The target is an aspartyl protease from Alteromonadales, possibly one domain of the full protein.

Target sequence: MNPVFKKAIIKFEMSETGHQIVNAKINGKPLRLILDTAAGSSVLDKSCLNDLNIIETLSDENAAGLGTPEHVMGNIEVSEIELAGIVYKNPSFVSLNLDHVQVAGGEEGVHGLLGSPFFSQHKCVIDFENHTLELLKS

Starting nanobody, numbered sequentially along the chain: QVQLQESGGGLVQAGGSLRLSCAASGTSIRNKIPGWYRQAPGKEREFVATINSKGRTRYADSVKGRFTISRDNAKNTVYLQMNSLKPEDTAVYYCAVFVGLLLDDAYWGQGTQVTVSS

Predicted starting complex, target first:
């Protein structure tokens, strides 16, 4: 494998509630994402999908009609996410109602979460001293 | 064990007011993001209001200007003041206290019925 790793260093802000927030773009649209190491998926808030030009489809992998989840996760396709000018292809996202999450982002709010699979895929380091997210370039 | 106990629901005429309370036990709400959700018959549960640890609030568009969420950390209690009630506000109202940011990381109450008669 190549011994040279190119890295990106992206600044995050600390919100009033102590959350780490990065600025990103999807489909040219700016959005704010919380870094959430406890999240098993990266998530976009359903209320943002139209503004991001993202089409949601219902998950029907559970074919039992009575087994429909009360909190419906949506399947979405995100072809690219841009972080500090660096493009990452085909990040894995789902959609959920995150109406309560917006206040964790303070006055400007937030639009979703970057979860553990994203951090693992890109070998991320979250640096609380320098307020940076370090990740491999795609 | 964590329990959320809602109270204050009932029957009210359109234009009236109700105040809901949610008393938490077994956990402190101080560092958490409590909120209110509601579910009308045949509909999905929908967001109503939330309040963060610094007092910042967010409301569903359908209730802005009419409903006010508040918290009393010393009483470990969350409130929803509902004014100018409409028949469309008829629902079971649920208190939630989010431990994490995803919905499956929350404690939920059993709900309290609010019925607004025209």
């Amino acid at each position: 494998m190549n011994p040279v790793f190119k890295k990106a260093i992206i600044k995050f802000e600390m919100s009033e509630t102590g959350h780490q927030i990065v600025n990103a773009k999807i489909n040219g649209k700016p959005l704010r994402l919380i870094l959430d190491t406890a999240a098993g998926s990266s998530v976009l808030d359903k209320s943002c999908l139209n503004d991001l030009n993202i089409i949601e489809t219902l998950s029907d992998e559970n074919a039992a009609g009575l087994g429909t989840p009360e909190h419906v996760m949506g399947n979405i396709e995100v072809s690219e996410i841009e972080l500090a000018g660096i493009v990452y292809k085909n990040p894995s996202f789902v959609s959920l109602n995150l109406d309560h999450v917006q206040v964790a982002g303070g006055e400007e709010g937030v639009h979703g979460l970057l979860g553990s699979p994203f951090f693992s895929q890109h070998k991320c380091v979250i640096d609380f001293e320098n307020h940076t997210l370090e990740l491999l370039k795609s | 064990q964590v329990q959320l106990q809602e109270s204050g629901g009932g029957l009210v005429q359109a234009g009236g007011s109700l105040r809901l309370s949610c008393a938490a036990s077994g956990t402190s709400i101080r560092n958490k993001i409590p909120g209110w959700y509601r579910q009308a018959p045949g509909k999905e549960r929908e967001f109503v209001a939330t309040i963060n640890s610094k007092g910042r609030t967010r409301y569903a568009d359908s209730v802005k200007g009419r409903f006010t969420i508040s918290r009393d950390n010393a009483k470990n209690t969350v409130y929803l003041q509902m004014n100018s009630l409409k028949p469309e506000d008829t629902a079971v109202y649920y208190c939630a206290v989010f431990v994490g940011l995803l919905l499956d990381d929350a404690y939920w109450g059993q709900g309290t019925q609010v019925t607004v008669s025209s």

All structures and binding changes here were computed from modelled interfaces, and none were measured.

## Design 1: R56K, L103R

R56K with L103R was predicted to impair binding severely. In the parent, CDR2's R56 formed a salt bridge with target E16, and CDR3's L103 lay against target H71 and H100. Lysine kept the charge, whereas arginine put a new one at a hydrophobic position. With no reliable pose, neither mutation could be singled out.

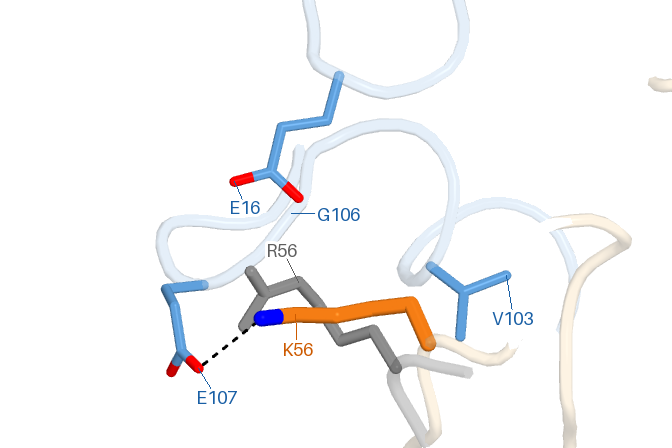
R56K near target E16, V103, G106 and E107, with the old side chain gray, the new one orange and target residues blue. Dashes in these pictures mark polar contacts in a single prediction; only those that persist from model to model count as bonds in the text.

## Design 2: N52W, R56Y, L103T

Combining N52W, R56Y and L103T was expected to give a much weaker binder, and no placement was convincing. CDR2's N52 had hydrogen-bonded to target E16 and the backbone of target V103. Tryptophan may have been too bulky there, while tyrosine removed R56's charge and threonine shortened the CDR3 side chain.

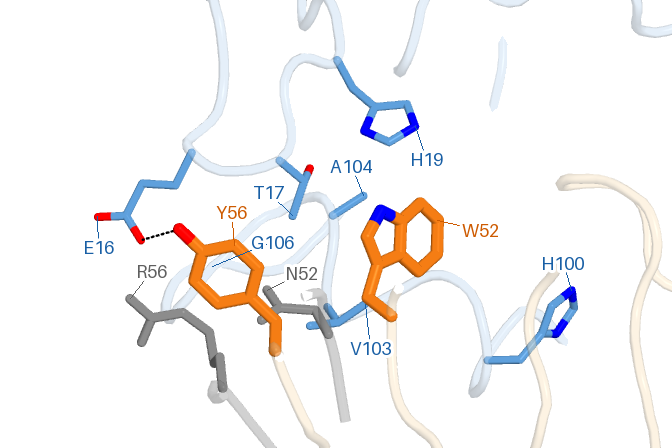
N52W and R56Y near target E16, T17, V103 and G106.

## Design 3: L102Y

L102Y alone was expected to reduce affinity sharply. This CDR3 leucine had rested against L113 in a target strand. The mutant's pose was uncertain, but a larger ring with a polar tip plausibly fitted that hydrophobic spot poorly.

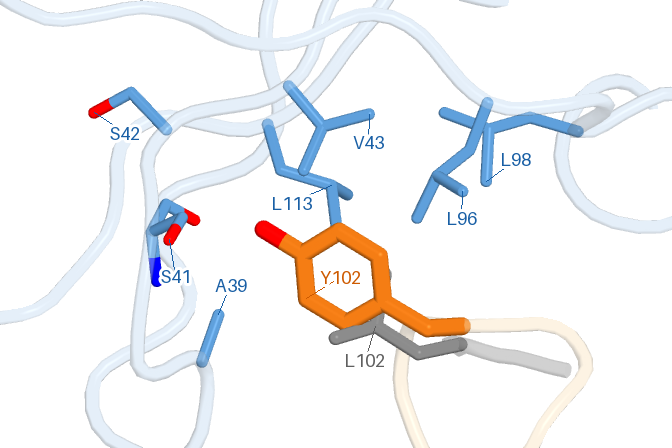
L102Y laid onto the parent's pose, near target A39, V43 and L113.

## Design 4: L103P

L103P was predicted to improve binding. Proline kept the contact with target H71 and exchanged target H100 for L96. Nearby, binder G100 gained a backbone hydrogen bond to target H100, and binder L101 reached target D36. Proline restricts the backbone, so it may have held CDR3 in a useful shape. This design became the parent.

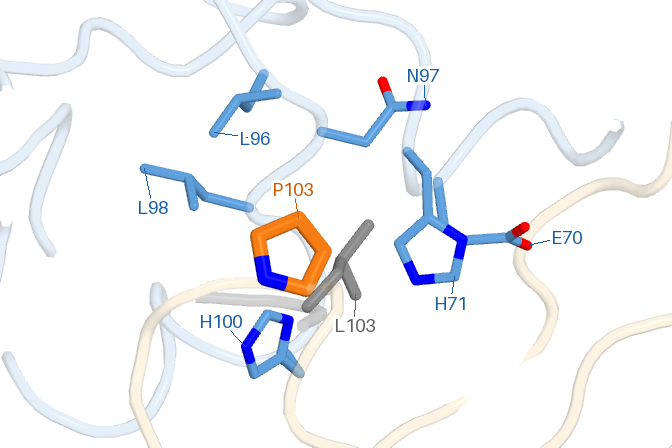
L103P near target H71, L96, L98 and H100.

## Design 5: I33L, T57S, L101N

The set I33L, T57S and L101N was expected to be a far weaker binder. CDR3's L101 had nestled among target H19, I34, D36, V101 and L113, a largely hydrophobic pocket that probably suited asparagine poorly. The changes at I33, beside target H100, and the peripheral T57 were milder, but no dependable pose emerged to test that reading.

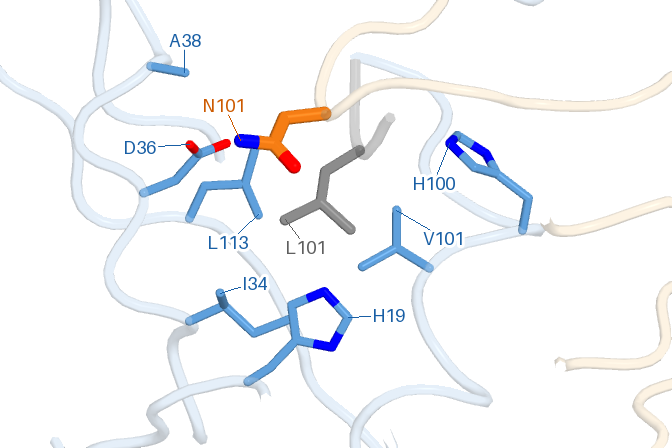
L101N laid onto the parent's pose, near target H19, I34, V101 and L113.

## Design 6: T57Y, R58S, F98S

Together, T57Y, R58S and F98S were predicted to impair binding badly, leaving the placement unresolved. CDR2's R58 had formed a salt bridge with target D99 and a hydrogen bond with Q102, while CDR3's F98 leaned on target H100. Serines could hardly fill either role, and tyrosine added bulk where T57 only grazed the target.

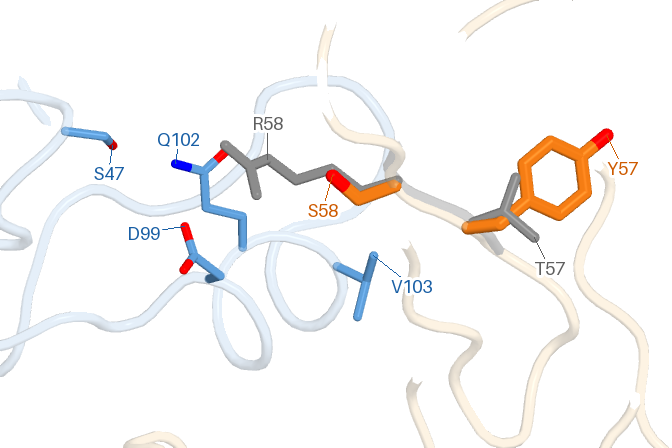
R58S and T57Y laid onto the parent's pose, near target D99, Q102 and V103.

## Design 7: I33P, R56Y, D104E

I33P, R56Y and D104E were expected to reduce affinity. Y56 still touched target G106 but could not replace the salt bridge to E16, and binder N52 also lost its hydrogen bond to that glutamate. P33 only brushed target H100, while E104 kept the contact with target H71. The lost E16 interactions were a plausible cause, though not an isolated one.

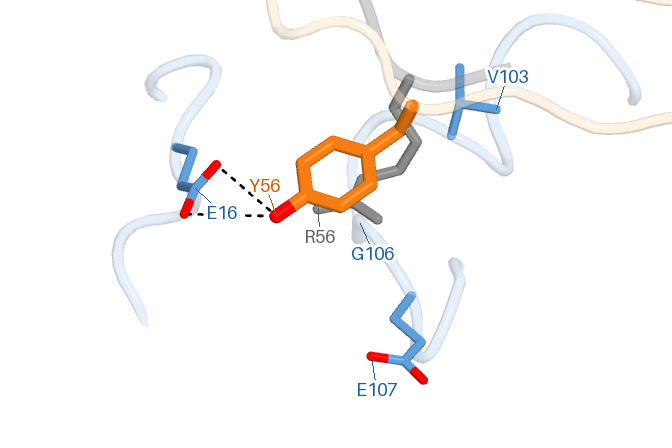
R56Y near target E16, V103, G106 and E107.

## Design 8: D104G

Predicted binding was about unchanged by D104G. Removing this CDR3 side chain nearly erased its contact with target H71, while framework R45 gained a salt bridge to target E70. Either the two offset each other or the aspartate contributed little. The parent was kept.

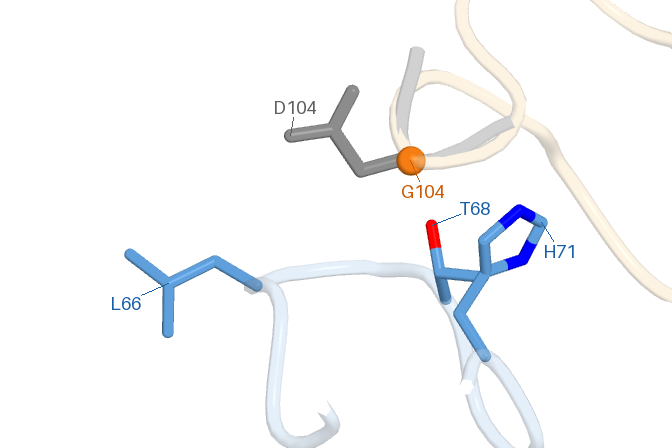
D104G near target L66, T68 and H71.

## Design 9: R58K, D104K

R58K with D104K was expected to enhance affinity. K58 stayed against target Q102 but lost arginine's hydrogen bond there and its salt bridge to D99. K104 left target H71 and merely skimmed T68. The contacts did not explain the gain, although replacing a negative charge with a positive one might suit this acidic target surface. Both mutations were carried forward.

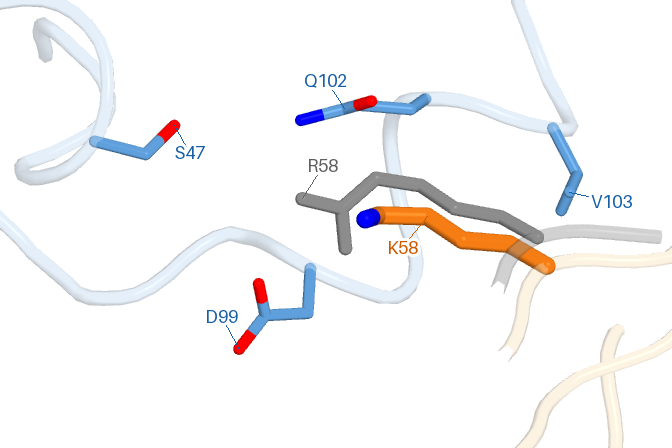
R58K near target D99, Q102 and V103.

## Design 10: P103S

P103S was predicted to impair binding greatly. The proline had sat against target H71, L96 and L98, whereas serine held no lasting contact. Losing both a nonpolar ring and its backbone restraint probably accounted for the drop.

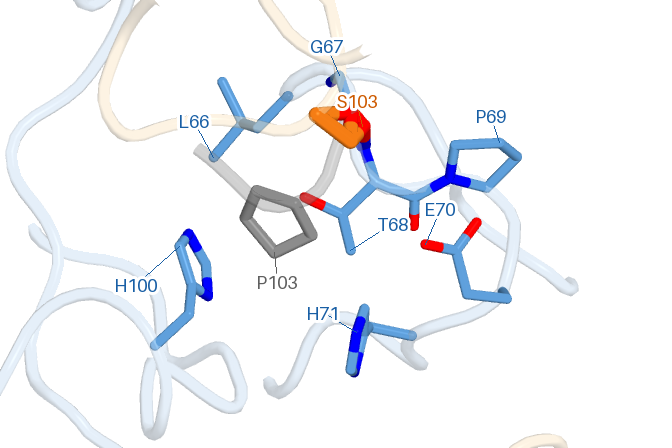
P103S near target E70, H71 and H100.

## Design 11: G100S

The G100S design was expected to be a weaker binder. Both residues made only glancing contact with target H100, but binder L102 lost target L113, and binder I33 shifted from target V103 to H100. Glycine may have allowed a CDR3 conformation that serine disfavored.

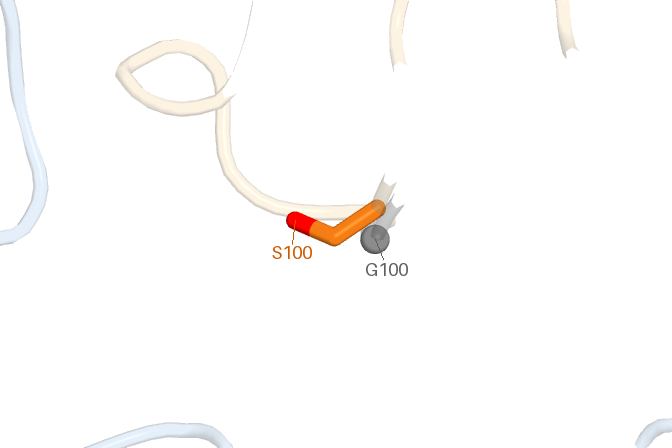
G100S, with no target residue close enough to be drawn.

## Design 12: K58P, P103Q

Pairing K58P with P103Q was expected to reduce affinity steeply, and the complex could not be modelled reliably. Proline may have distorted CDR2 where lysine had met target Q102. Glutamine, like serine earlier, put a flexible polar residue beside target L96 and L98.

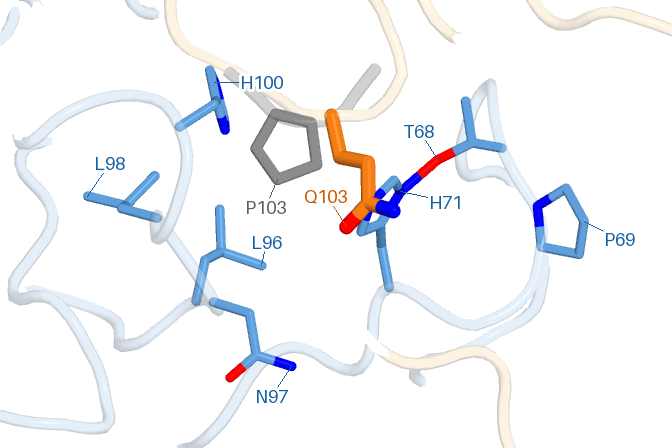
P103Q laid onto the parent's pose, near target H71, L96 and L98.

## Design 13: N52S, K54V, V99T

N52S, K54V and V99T left expected affinity essentially level. S52 still touched target V103 but lost asparagine's hydrogen bonds, suggesting that they were dispensable. V54 lay against target E16 as lysine had, and binder position 99 remained off the interface. None of the three was adopted here.

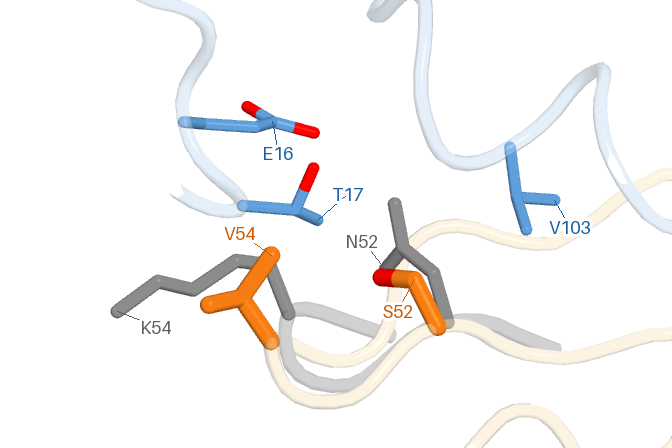
N52S and K54V near target E16, T17 and V103.

## Design 14: T50L, T57L, L101W

T50L, T57L and L101W were predicted to impair binding substantially. W101 kept leucine's contacts and added target D36 and A104, but binder L102 lost target A39. In CDR2, L50 traded target V103 for D99, and L57 stayed peripheral. The larger side chains may have crowded the interface despite touching more of it.

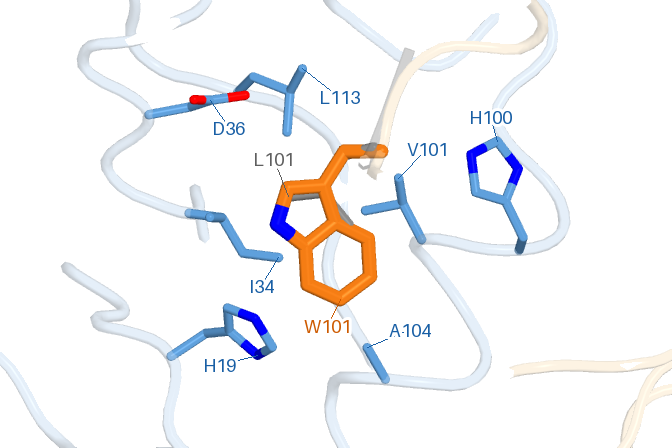
L101W near target H19, I34, D36, V101, A104 and L113.

## Design 15: P34L, N52G, V99T

P34L, N52G and V99T were expected to make a stronger binder. G52 gave up the hydrogen bonds to target E16 and V103, and neither L34 in CDR1 nor T99 in CDR3 held a steady contact. However, binder R56 gained target V103, and binder I33 and P103 gained target H100, while L101 and L102 each lost a contact. The loops may have settled more favorably against the target helix, though no single mutation could be credited. This became the new parent.

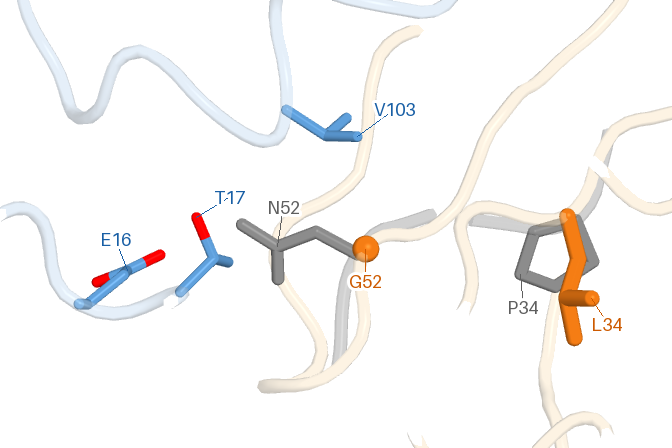
N52G and P34L, with target E16, T17 and V103.

## Design 16: L101Y, K104R

A large loss of affinity was predicted for L101Y with K104R. Y101 retained leucine's contacts and added a hydrogen bond to target H19, but binder P103 lost target L96 and framework W108 lost target E70. R104 had no steady partner. As with tryptophan, the ring may have displaced the rest of the loop.

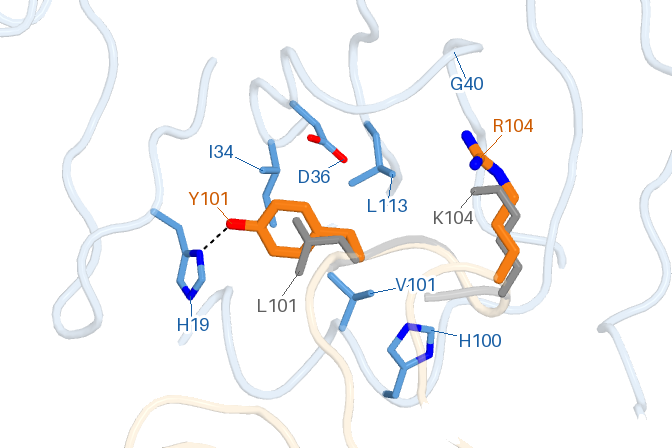
L101Y and K104R, with target H19, I34, D36, V101 and L113.

## Design 17: T50D, L101Q

The T50D and L101Q design was expected to be a much weaker binder, and its pose changed. D50 left target H100 and V103 to hydrogen-bond with E70 and H71, while Q101 left the pocket for target L96. Polar replacements at two positions facing hydrophobic residues probably undermined the original arrangement.

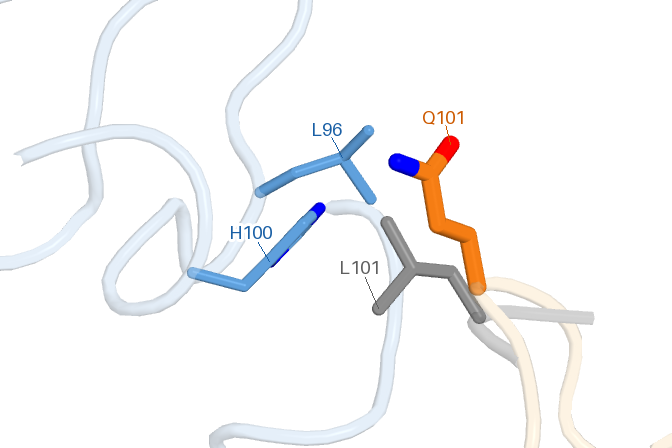
L101Q near target L96 and H100, with the parent laid onto the new pose.

## Design 18: L101V

Finally, L101V was predicted to impair binding strongly. Valine kept the same partners, target I34, V101 and L113, and the backbone hydrogen bond to target H100. Binder I33 lost target H100, however, and binder P103 lost target L96. The shorter, β-branched side chain may have filled the pocket less well and shifted the loop.

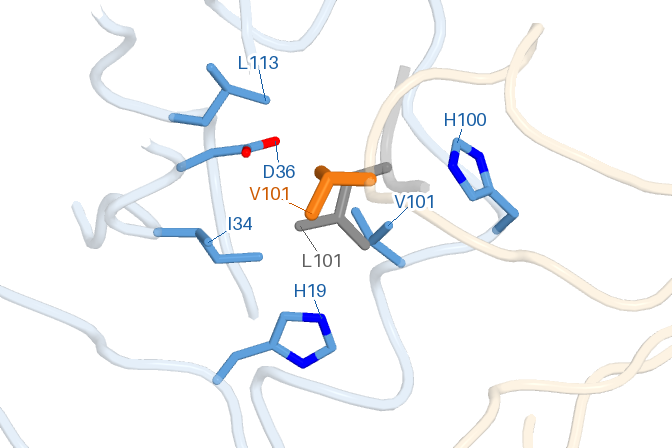
L101V near target I34, H100, V101 and L113.

## What the predictions favor

Design 15 was the best overall and was expected to be a much stronger binder than the starting nanobody. It carried P34L, N52G, R58K, V99T, L103P and D104K.

Final sequence: QVQLQESGGGLVQAGGSLRLSCAASGTSIRNKILGWYRQAPGKEREFVATIGSKGRTKYADSVKGRFTISRDNAKNTVYLQMNSLKPEDTAVYYCAVFTGLLPKDAYWGQGTQVTVSS

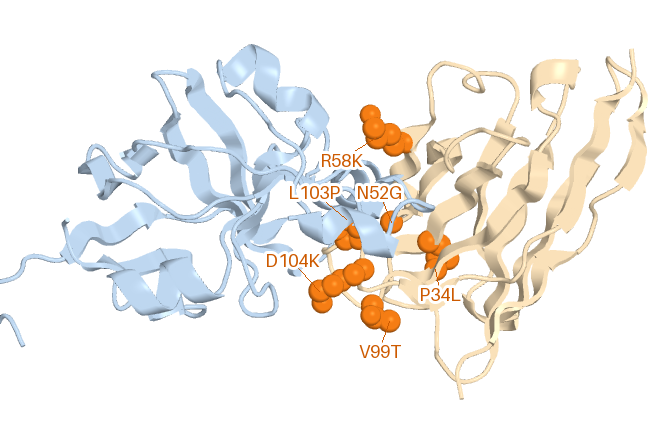
The final complex, with the target pale blue, the binder pale orange and side chains differing from the start as orange spheres.

The predictions favored a precisely shaped, nonpolar CDR3 tip: glycine at binder position 100, leucine at 101 against target I34, V101 and L113, leucine at 102 by target A39, and proline at 103 by target L96 and H100. Around it, binder I33, T50 and F98 enclosed target H100, and R56 kept its salt bridge to target E16, although none of these four was tested alone. Binder position 52 tolerated small residues, and lysines at 58 and 104 were favored as a pair.

The changes to avoid were polar residues at binder positions 101 and 103, aromatic rings at 101 and 102, and even the modest trim to valine at 101. Extra contacts did not reliably raise predicted affinity, and the fit of the whole loop appeared to matter more.